The binder covers a largely hydrophobic surface on a UspA domain-containing protein from Cyanobacteriota. A proline-rich loop and a helix bearing two tryptophans supply much of it, and beside them lies a polar edge with serine, threonine and charged side chains. Every structure and binding outcome here comes from computation, with nothing measured at the bench.

Target sequence: MYQKILVAMDMSDMTQEIFACALSLAQQQTQTRLLLLHVLSWEEDNSPLPIPPDLTQLYPAAGNDSTLESWRLQWQEFEQAGLAMLQSYSQNALEDGIQTEYQQITGSAGRTICKVAKEWLADLIIIGHRGRSGFQELLLGSVSNYVLHHAPCSVLIVQLKHSP

Starting minibinder, 86 residues: SSPIVQALINYLNFLKDFWGKEVFADFIAENLIKLDDPDLLRQIGVTKEDLDDNDKYIRVADAFMKFLKEDADDSDVKDFVKTFHQ

Here is the predicted structure of the unmutated complex.
């Protein structure tokens, strides 16, 4: 059975179900530990990083420091929201008697997940996948695909349905 | 270089300062992978193998920044910026 479970989380609505799956597995043993990992990534849907496709609308003149400072502040808010999420889920697991740690690391999601799994000696990685309708529901996203090819251990993919 | 190219250079230098060069290099490499443009990689002097090797990423990012400063045009900027949302 799994003893060290790395749980990849983001601020999407998938995370609640991913966490519930991890908690359910951990509750089957008294010595299972969780590491809740939020990769603070430019790839995340709510990331404040995006530049409009037409950069000229964003930087009409060089040296617009107020625009860059606004993005710095938004990134800091994104960091703080992610830390609050990790703290909340970590507290929930601890209240159920499950040994739990959390980390937030800035970087590429798939690569960071695999690096942390290797360094922490995870024996299971849990990641989410939100399928699209029809045939595409079986296709992996770039993060899931990378993790499956590079993970140092078993991977569990929590497949989530779309309402619309 | 054009104002659009210079704007991207300024933004990327801001990210490099903000995240540090290692995270910045990962960002550049990931977006070059998404772009999947063999002609661009040849112009930069970067191979597909370089994009699979973390130890090469700082060199890859340096090569890309040099390309932006010396050779890039507005089309290159537009294509690269689109990868931010893919």

Each round makes one or more swaps in the incumbent, the best binder so far, and is ranked against it.

## Round 1: positions 11, 14 and 19

Swapping Tyr11 to Met, Phe14 to Met and Trp19 to Ser ranks worse. Tyr11 touches target Leu49, Ile51, Leu68 and Trp71, whereas Met11 reaches only Pro50 and Ile51. Met14 trades target Arg72 for Trp71, and Ser19 keeps target Trp42 but loses Leu49 and Trp75. Removing three rings probably leaves hydrophobic surface uncovered, though their separate costs are unknown.

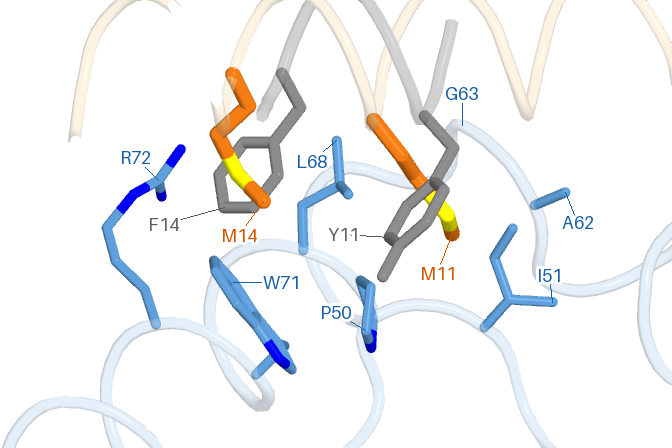
Tyr11 to Met and Phe14 to Met near target Ile51, Leu68 and Trp71, with old side chains gray, new ones orange and target residues blue. Here and below, any dashes link polar atoms that lie close in one sampled model; the description keeps to bonds found in a majority of the models.

## Round 2: positions 7 and 54

With Ala7 to Leu and Asn54 to Trp, the design ranks about the same. Ala7 grazes target Tyr59, while Leu7 rests against it and Ala62. Trp54 spreads over target Arg111, Thr112 and Lys115 but gives up a hydrogen bond to Arg111. Gains and losses may cancel, and neither swap is kept.

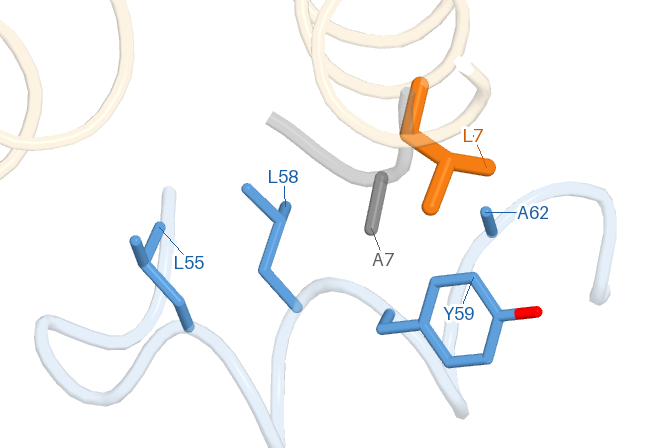
Ala7 to Leu beside target Tyr59 and Ala62.

## Round 3: position 27

Phe27 to His leaves the ranking essentially unchanged. In binder helix 2, Phe27 meets target Trp42 and Leu49, and histidine retains only Trp42. A more polar ring seems tolerable, perhaps helped by a new salt bridge from binder Lys34 to target Glu43. The incumbent stays.

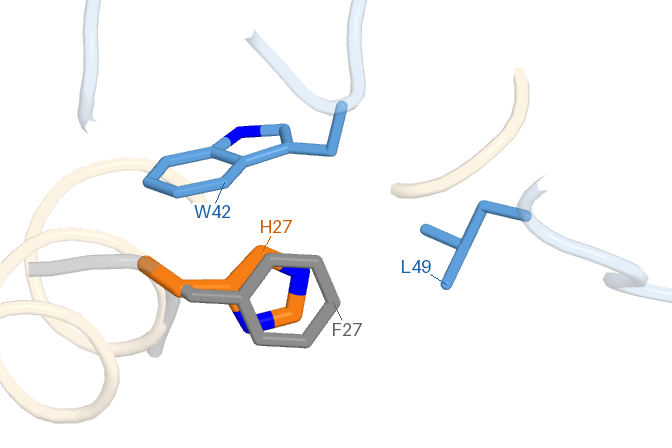
Phe27 to His with target Trp42 and Leu49.

## Round 4: positions 11, 26 and 30

Together, Tyr11 to Phe, Asp26 to Gly and Glu30 to Arg rank worse. Phe11 keeps most of tyrosine's neighbours, Gly26 hardly reaches the target, and Arg30 loses the hydrogen bond to target Ser108. Glycine may also loosen helix 2, but no swap is isolated.

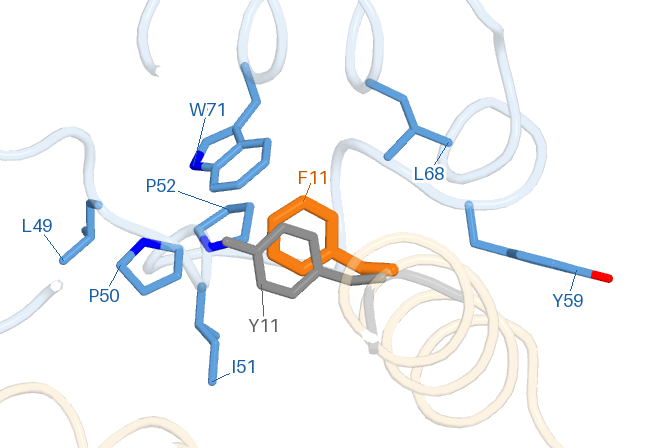
Tyr11 to Phe among target Pro50, Ile51, Leu68 and Trp71.

## Round 5: position 27

Changing Phe27 to Asn ranks worse. Like histidine, asparagine holds target Trp42 and loses Leu49, so that loss cannot explain the difference. A flat aromatic ring may simply cover the tryptophan better than a small amide does.

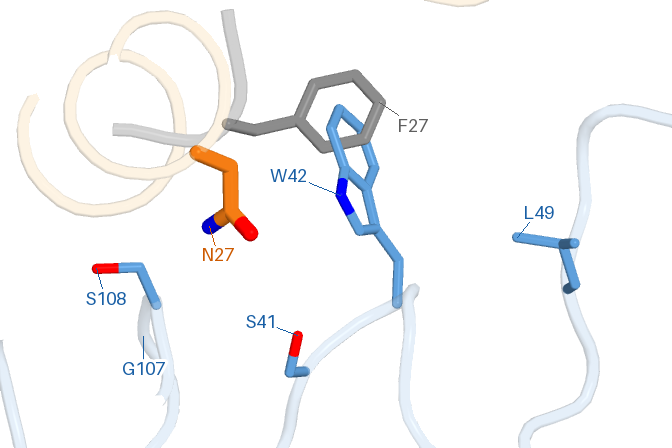
Phe27 to Asn near target Trp42 and Leu49.

## Round 6: position 11

Tyr11 to His ranks better and gives a new incumbent. This helix 1 position lets go of target Leu49 and Trp71, keeps Ile51 and Leu68, and adds Pro52 and a hydrogen bond to the Pro50 backbone. That bond is the likely benefit: a histidine ring nitrogen can donate to a backbone carbonyl, which methionine and phenylalanine side chains cannot do.

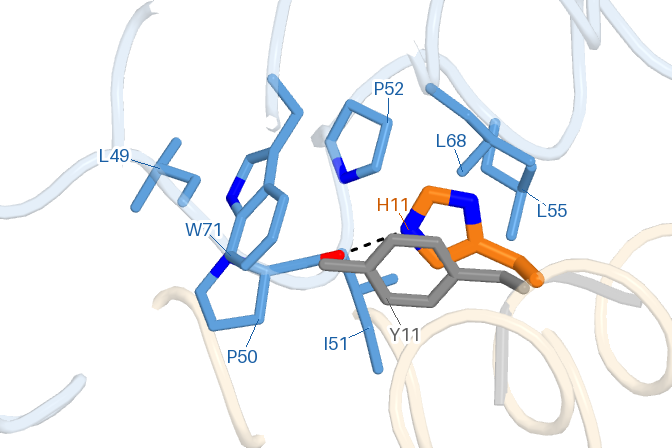
Tyr11 to His beside target Pro50, Ile51 and Pro52.

## Round 7: position 3

Swapping Pro3 to Glu makes no real difference to the ranking. Glutamate leans on target Tyr59, which proline only brushes, while binder His85 loses its hydrogen bond to the target Ile51 backbone. The exchange looks roughly even, and Pro3 stays.

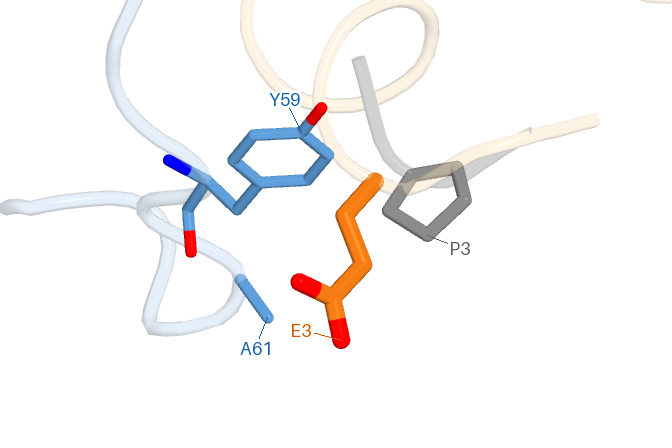
Pro3 to Glu near target Tyr59.

## Round 8: positions 18 and 27

The pair Phe18 to Leu and Phe27 to Glu ranks far worse. Leu18 keeps target Trp71 and Trp75 but loses Arg72. Glu27 hydrogen-bonds to target Trp42, yet abandons Pro50 and Ile51, which Phe27 covers in this incumbent, and sits near the like charge of target Glu43. The binder also shifts. Lost aromatic coverage and repulsion could both contribute.

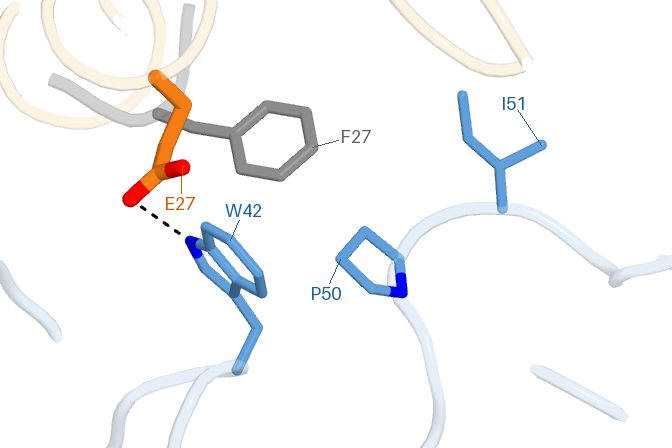
Phe27 to Glu with target Trp42, Pro50 and Ile51.

## Round 9: positions 15, 18 and 26

A design carrying Leu15 to Tyr, Phe18 to Arg and Asp26 to Asn ranks far worse. Beforehand, Leu15 touches target Pro50 and Trp71, Phe18 lies against the target's tryptophan-bearing helix, and Asp26 forms a salt bridge with target Arg111. The variant cannot be placed reliably, so its contacts are unknown. Crowding, charge on a hydrophobic face and the missing acid are all plausible causes.

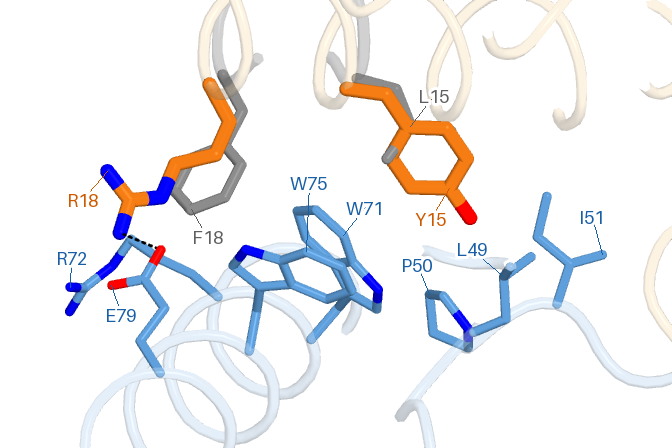
Leu15 to Tyr and Phe18 to Arg with target Pro50, Trp71, Arg72 and Trp75.

## Round 10: positions 4, 23 and 85

Combining Ile4 to Tyr, Val23 to Tyr and His85 to Val ranks far worse. Tyr4 exchanges target Tyr59 for Leu55. Tyr23 retains valine's neighbours and adds a hydrogen bond to the target Trp42 backbone. The clearest loss is His85, which touches target Leu49, Pro52 and Pro53 and bonds to the Ile51 backbone. Valine scarcely reaches that loop, which may account for part of the drop.

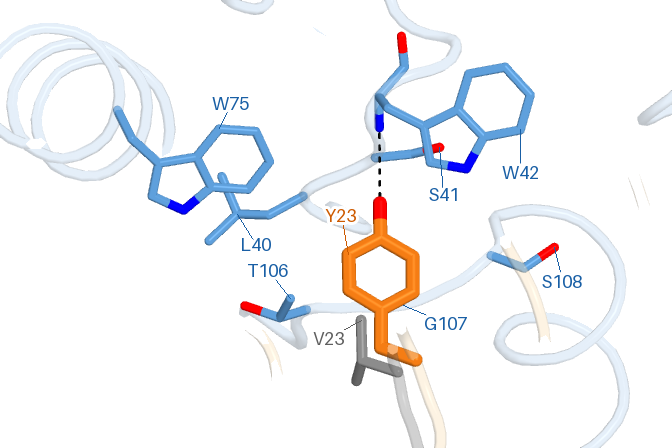
Val23 to Tyr near target Trp42, Thr106 and Gly107.

## Round 11: positions 4 and 23

After Ile4 to Leu and Val23 to Lys, the design ranks far worse. Leu4 loses target Tyr59. Lys23 bonds to the target Thr106 backbone but gives up valine's contacts with Trp42 and Gly107, and target Arg111 switches its salt bridge from binder Asp26 to Glu30. A long, charged chain probably fits poorly where compact valine sits.

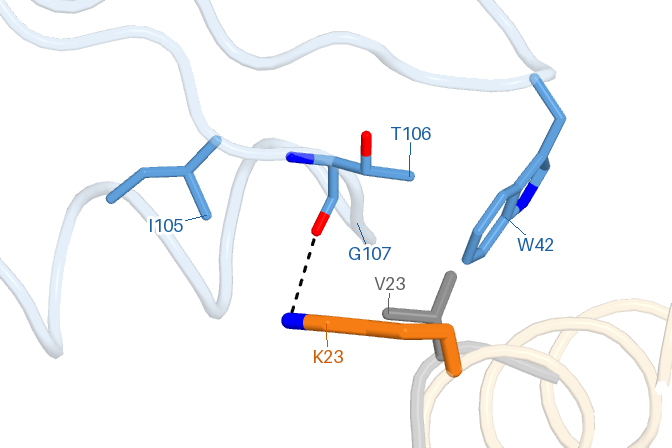
Val23 to Lys beside target Trp42 and Thr106.

## Round 12: positions 23 and 54

Val23 to Thr plus Asn54 to Glu ranks worse. Threonine is about valine's size but more polar, and it keeps target Trp42 while losing Thr106 and Gly107. Glu54 retains a hydrogen bond to target Tyr146 and gains a salt bridge with Arg111, apparently without enough benefit to carry the pair.

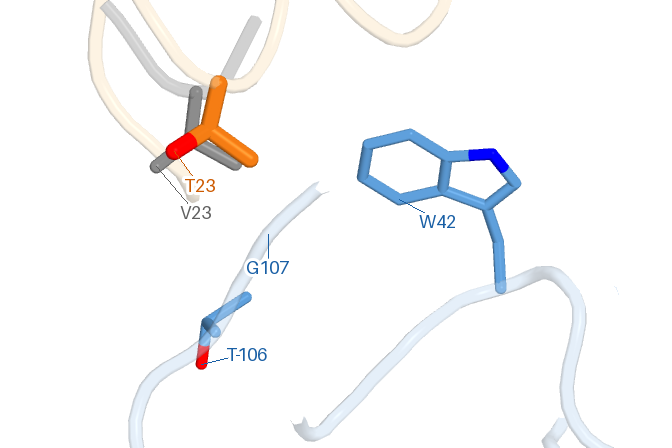
Val23 to Thr with target Trp42, Thr106 and Gly107.

## Round 13: positions 4 and 30

With Ile4 to Leu and Glu30 to Pro, the design ranks better and becomes the incumbent. Leu4 keeps target Tyr59 and trades Thr56 for Leu55. Pro30 makes no lasting contact, removing both a hydrogen bond to target Ser108 and a negative charge near Glu43. Either the leucine contact or reduced repulsion could help. Leu4 also appears in round 11, which points suspicion there toward Lys23.

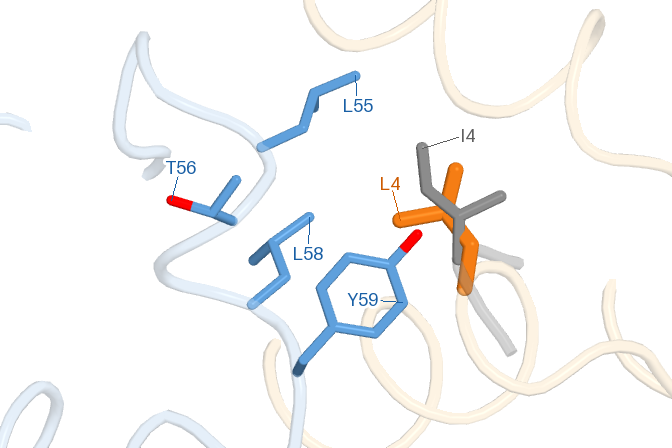
Ile4 to Leu among target Leu55, Thr56 and Tyr59.

## Round 14: positions 26, 30 and 57

The set Asp26 to Glu, Pro30 to Asp and Tyr57 to Leu ranks better, and all three carry forward. Where Asp26 pairs with target Arg111, the longer Glu26 reaches target Lys115 and bonds to the Ser108 backbone. Asp30 takes up target Arg111 and bonds to Ser108, while Leu57 touches Arg111 as tyrosine does. An acid is back near target Glu43, but giving both basic residues a partner plausibly outweighs that.

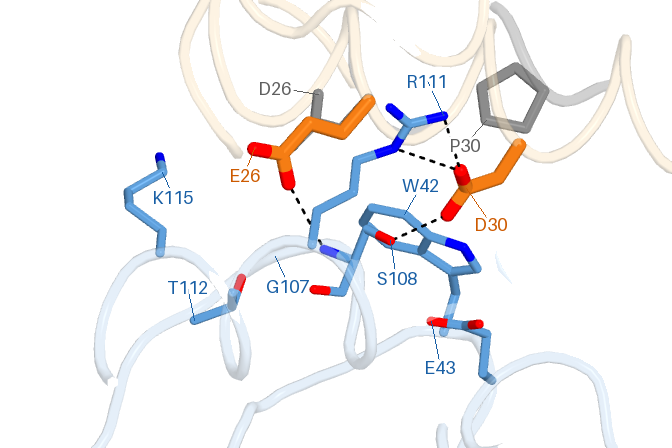
Asp26 to Glu and Pro30 to Asp near target Glu43, Ser108, Arg111 and Lys115.

## Round 15: positions 23 and 26

Swapping Val23 to His and Glu26 to Asn ranks far worse. His23 touches target Trp42 and Thr106, just as valine does. The shorter, neutral Asn26 loses the salt bridge to target Lys115 and the bond to the Ser108 backbone. Those losses suggest position 26 matters, although histidine's bulk may also hurt.

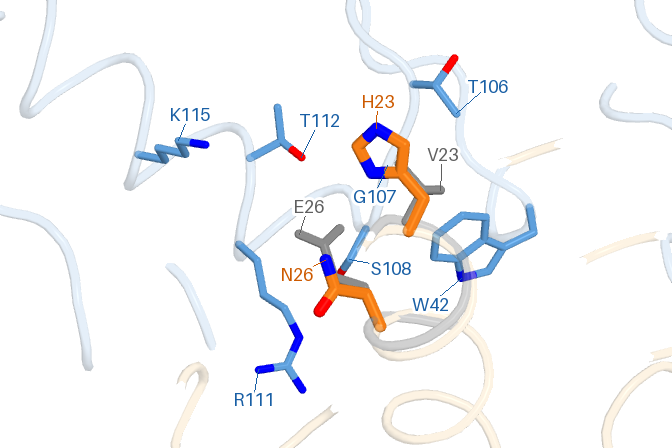
Val23 to His and Glu26 to Asn with target Trp42, Ser108 and Lys115.

## Round 16: positions 29 and 54

Ala29 to Glu with Asn54 to Glu ranks worse. Both acids form salt bridges with target Arg111, which alanine only skims and asparagine hydrogen-bonds. Meanwhile that arginine loses binder Leu57 and its bond to the binder Leu51 backbone, and binder Phe27 loses target Ile51. The new pairings may displace a better arrangement.

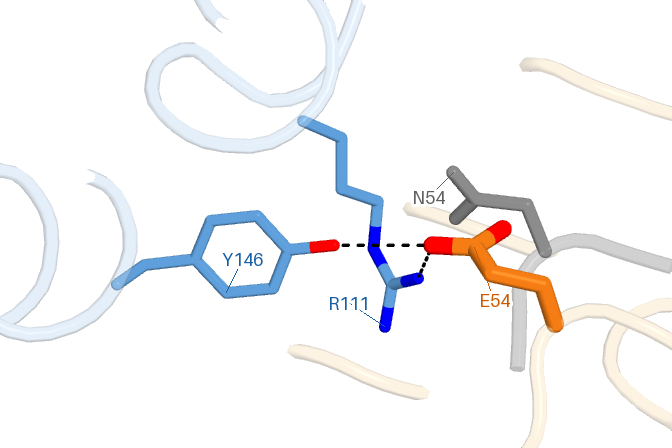
Asn54 to Glu beside target Arg111 and Tyr146.

## Round 17: position 29

On its own, Ala29 to Glu ranks worse. A marginal contact with target Arg111 again becomes a salt bridge, and binder Leu51 and Leu57 again lose hold of that arginine. Binder Glu26 also loses its bridge to target Lys115. The extra acid seems to compete with existing interactions, and Ala29 stays.

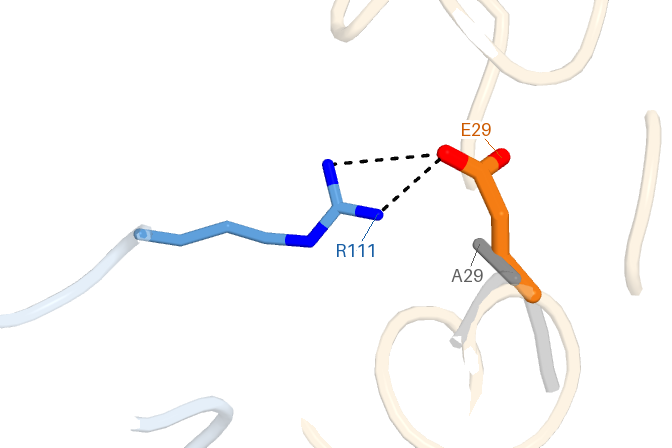
Ala29 to Glu near target Arg111.

## What this target wants

The best design is the round 14 incumbent, which ranks far better than the start. It carries Ile4 to Leu, Tyr11 to His, Asp26 to Glu, Glu30 to Asp and Tyr57 to Leu, and its interface is predicted with confidence.

Final sequence: SSPLVQALINHLNFLKDFWGKEVFAEFIADNLIKLDDPDLLRQIGVTKEDLDDNDKLIRVADAFMKFLKEDADDSDVKDFVKTFHQ

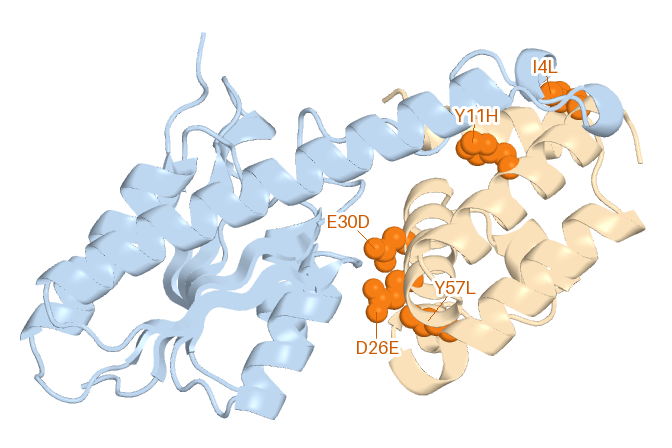
The final complex, with the target pale blue, the binder pale orange and side chains that differ from the start as orange spheres.

The predictions favor a hydrophobic centre, with binder Phe14, Leu15, Phe18 and Trp19 gathered around target Trp71 and its neighbours. Beside target Trp42, they favor a compact, nonpolar Val23 and a ring at binder position 27. Along the target's proline-rich loop, binder His11 supplies a backbone hydrogen bond, supported by contacts from binder Phe80, Val81, Phe84 and His85, while binder Leu4 meets target Leu55.

At the polar edge, the preferred arrangement has acids at binder positions 26 and 30 engaging target Ser108, Arg111 and Lys115. Single swaps back the choices at positions 11, 27 and 29, and the rest are inferred from grouped swaps or modelled contacts. The predictions disfavor stripping rings from the centre, putting bulky or polar side chains at position 23, neutralizing position 26, and adding acids around target Arg111 once it already has partners.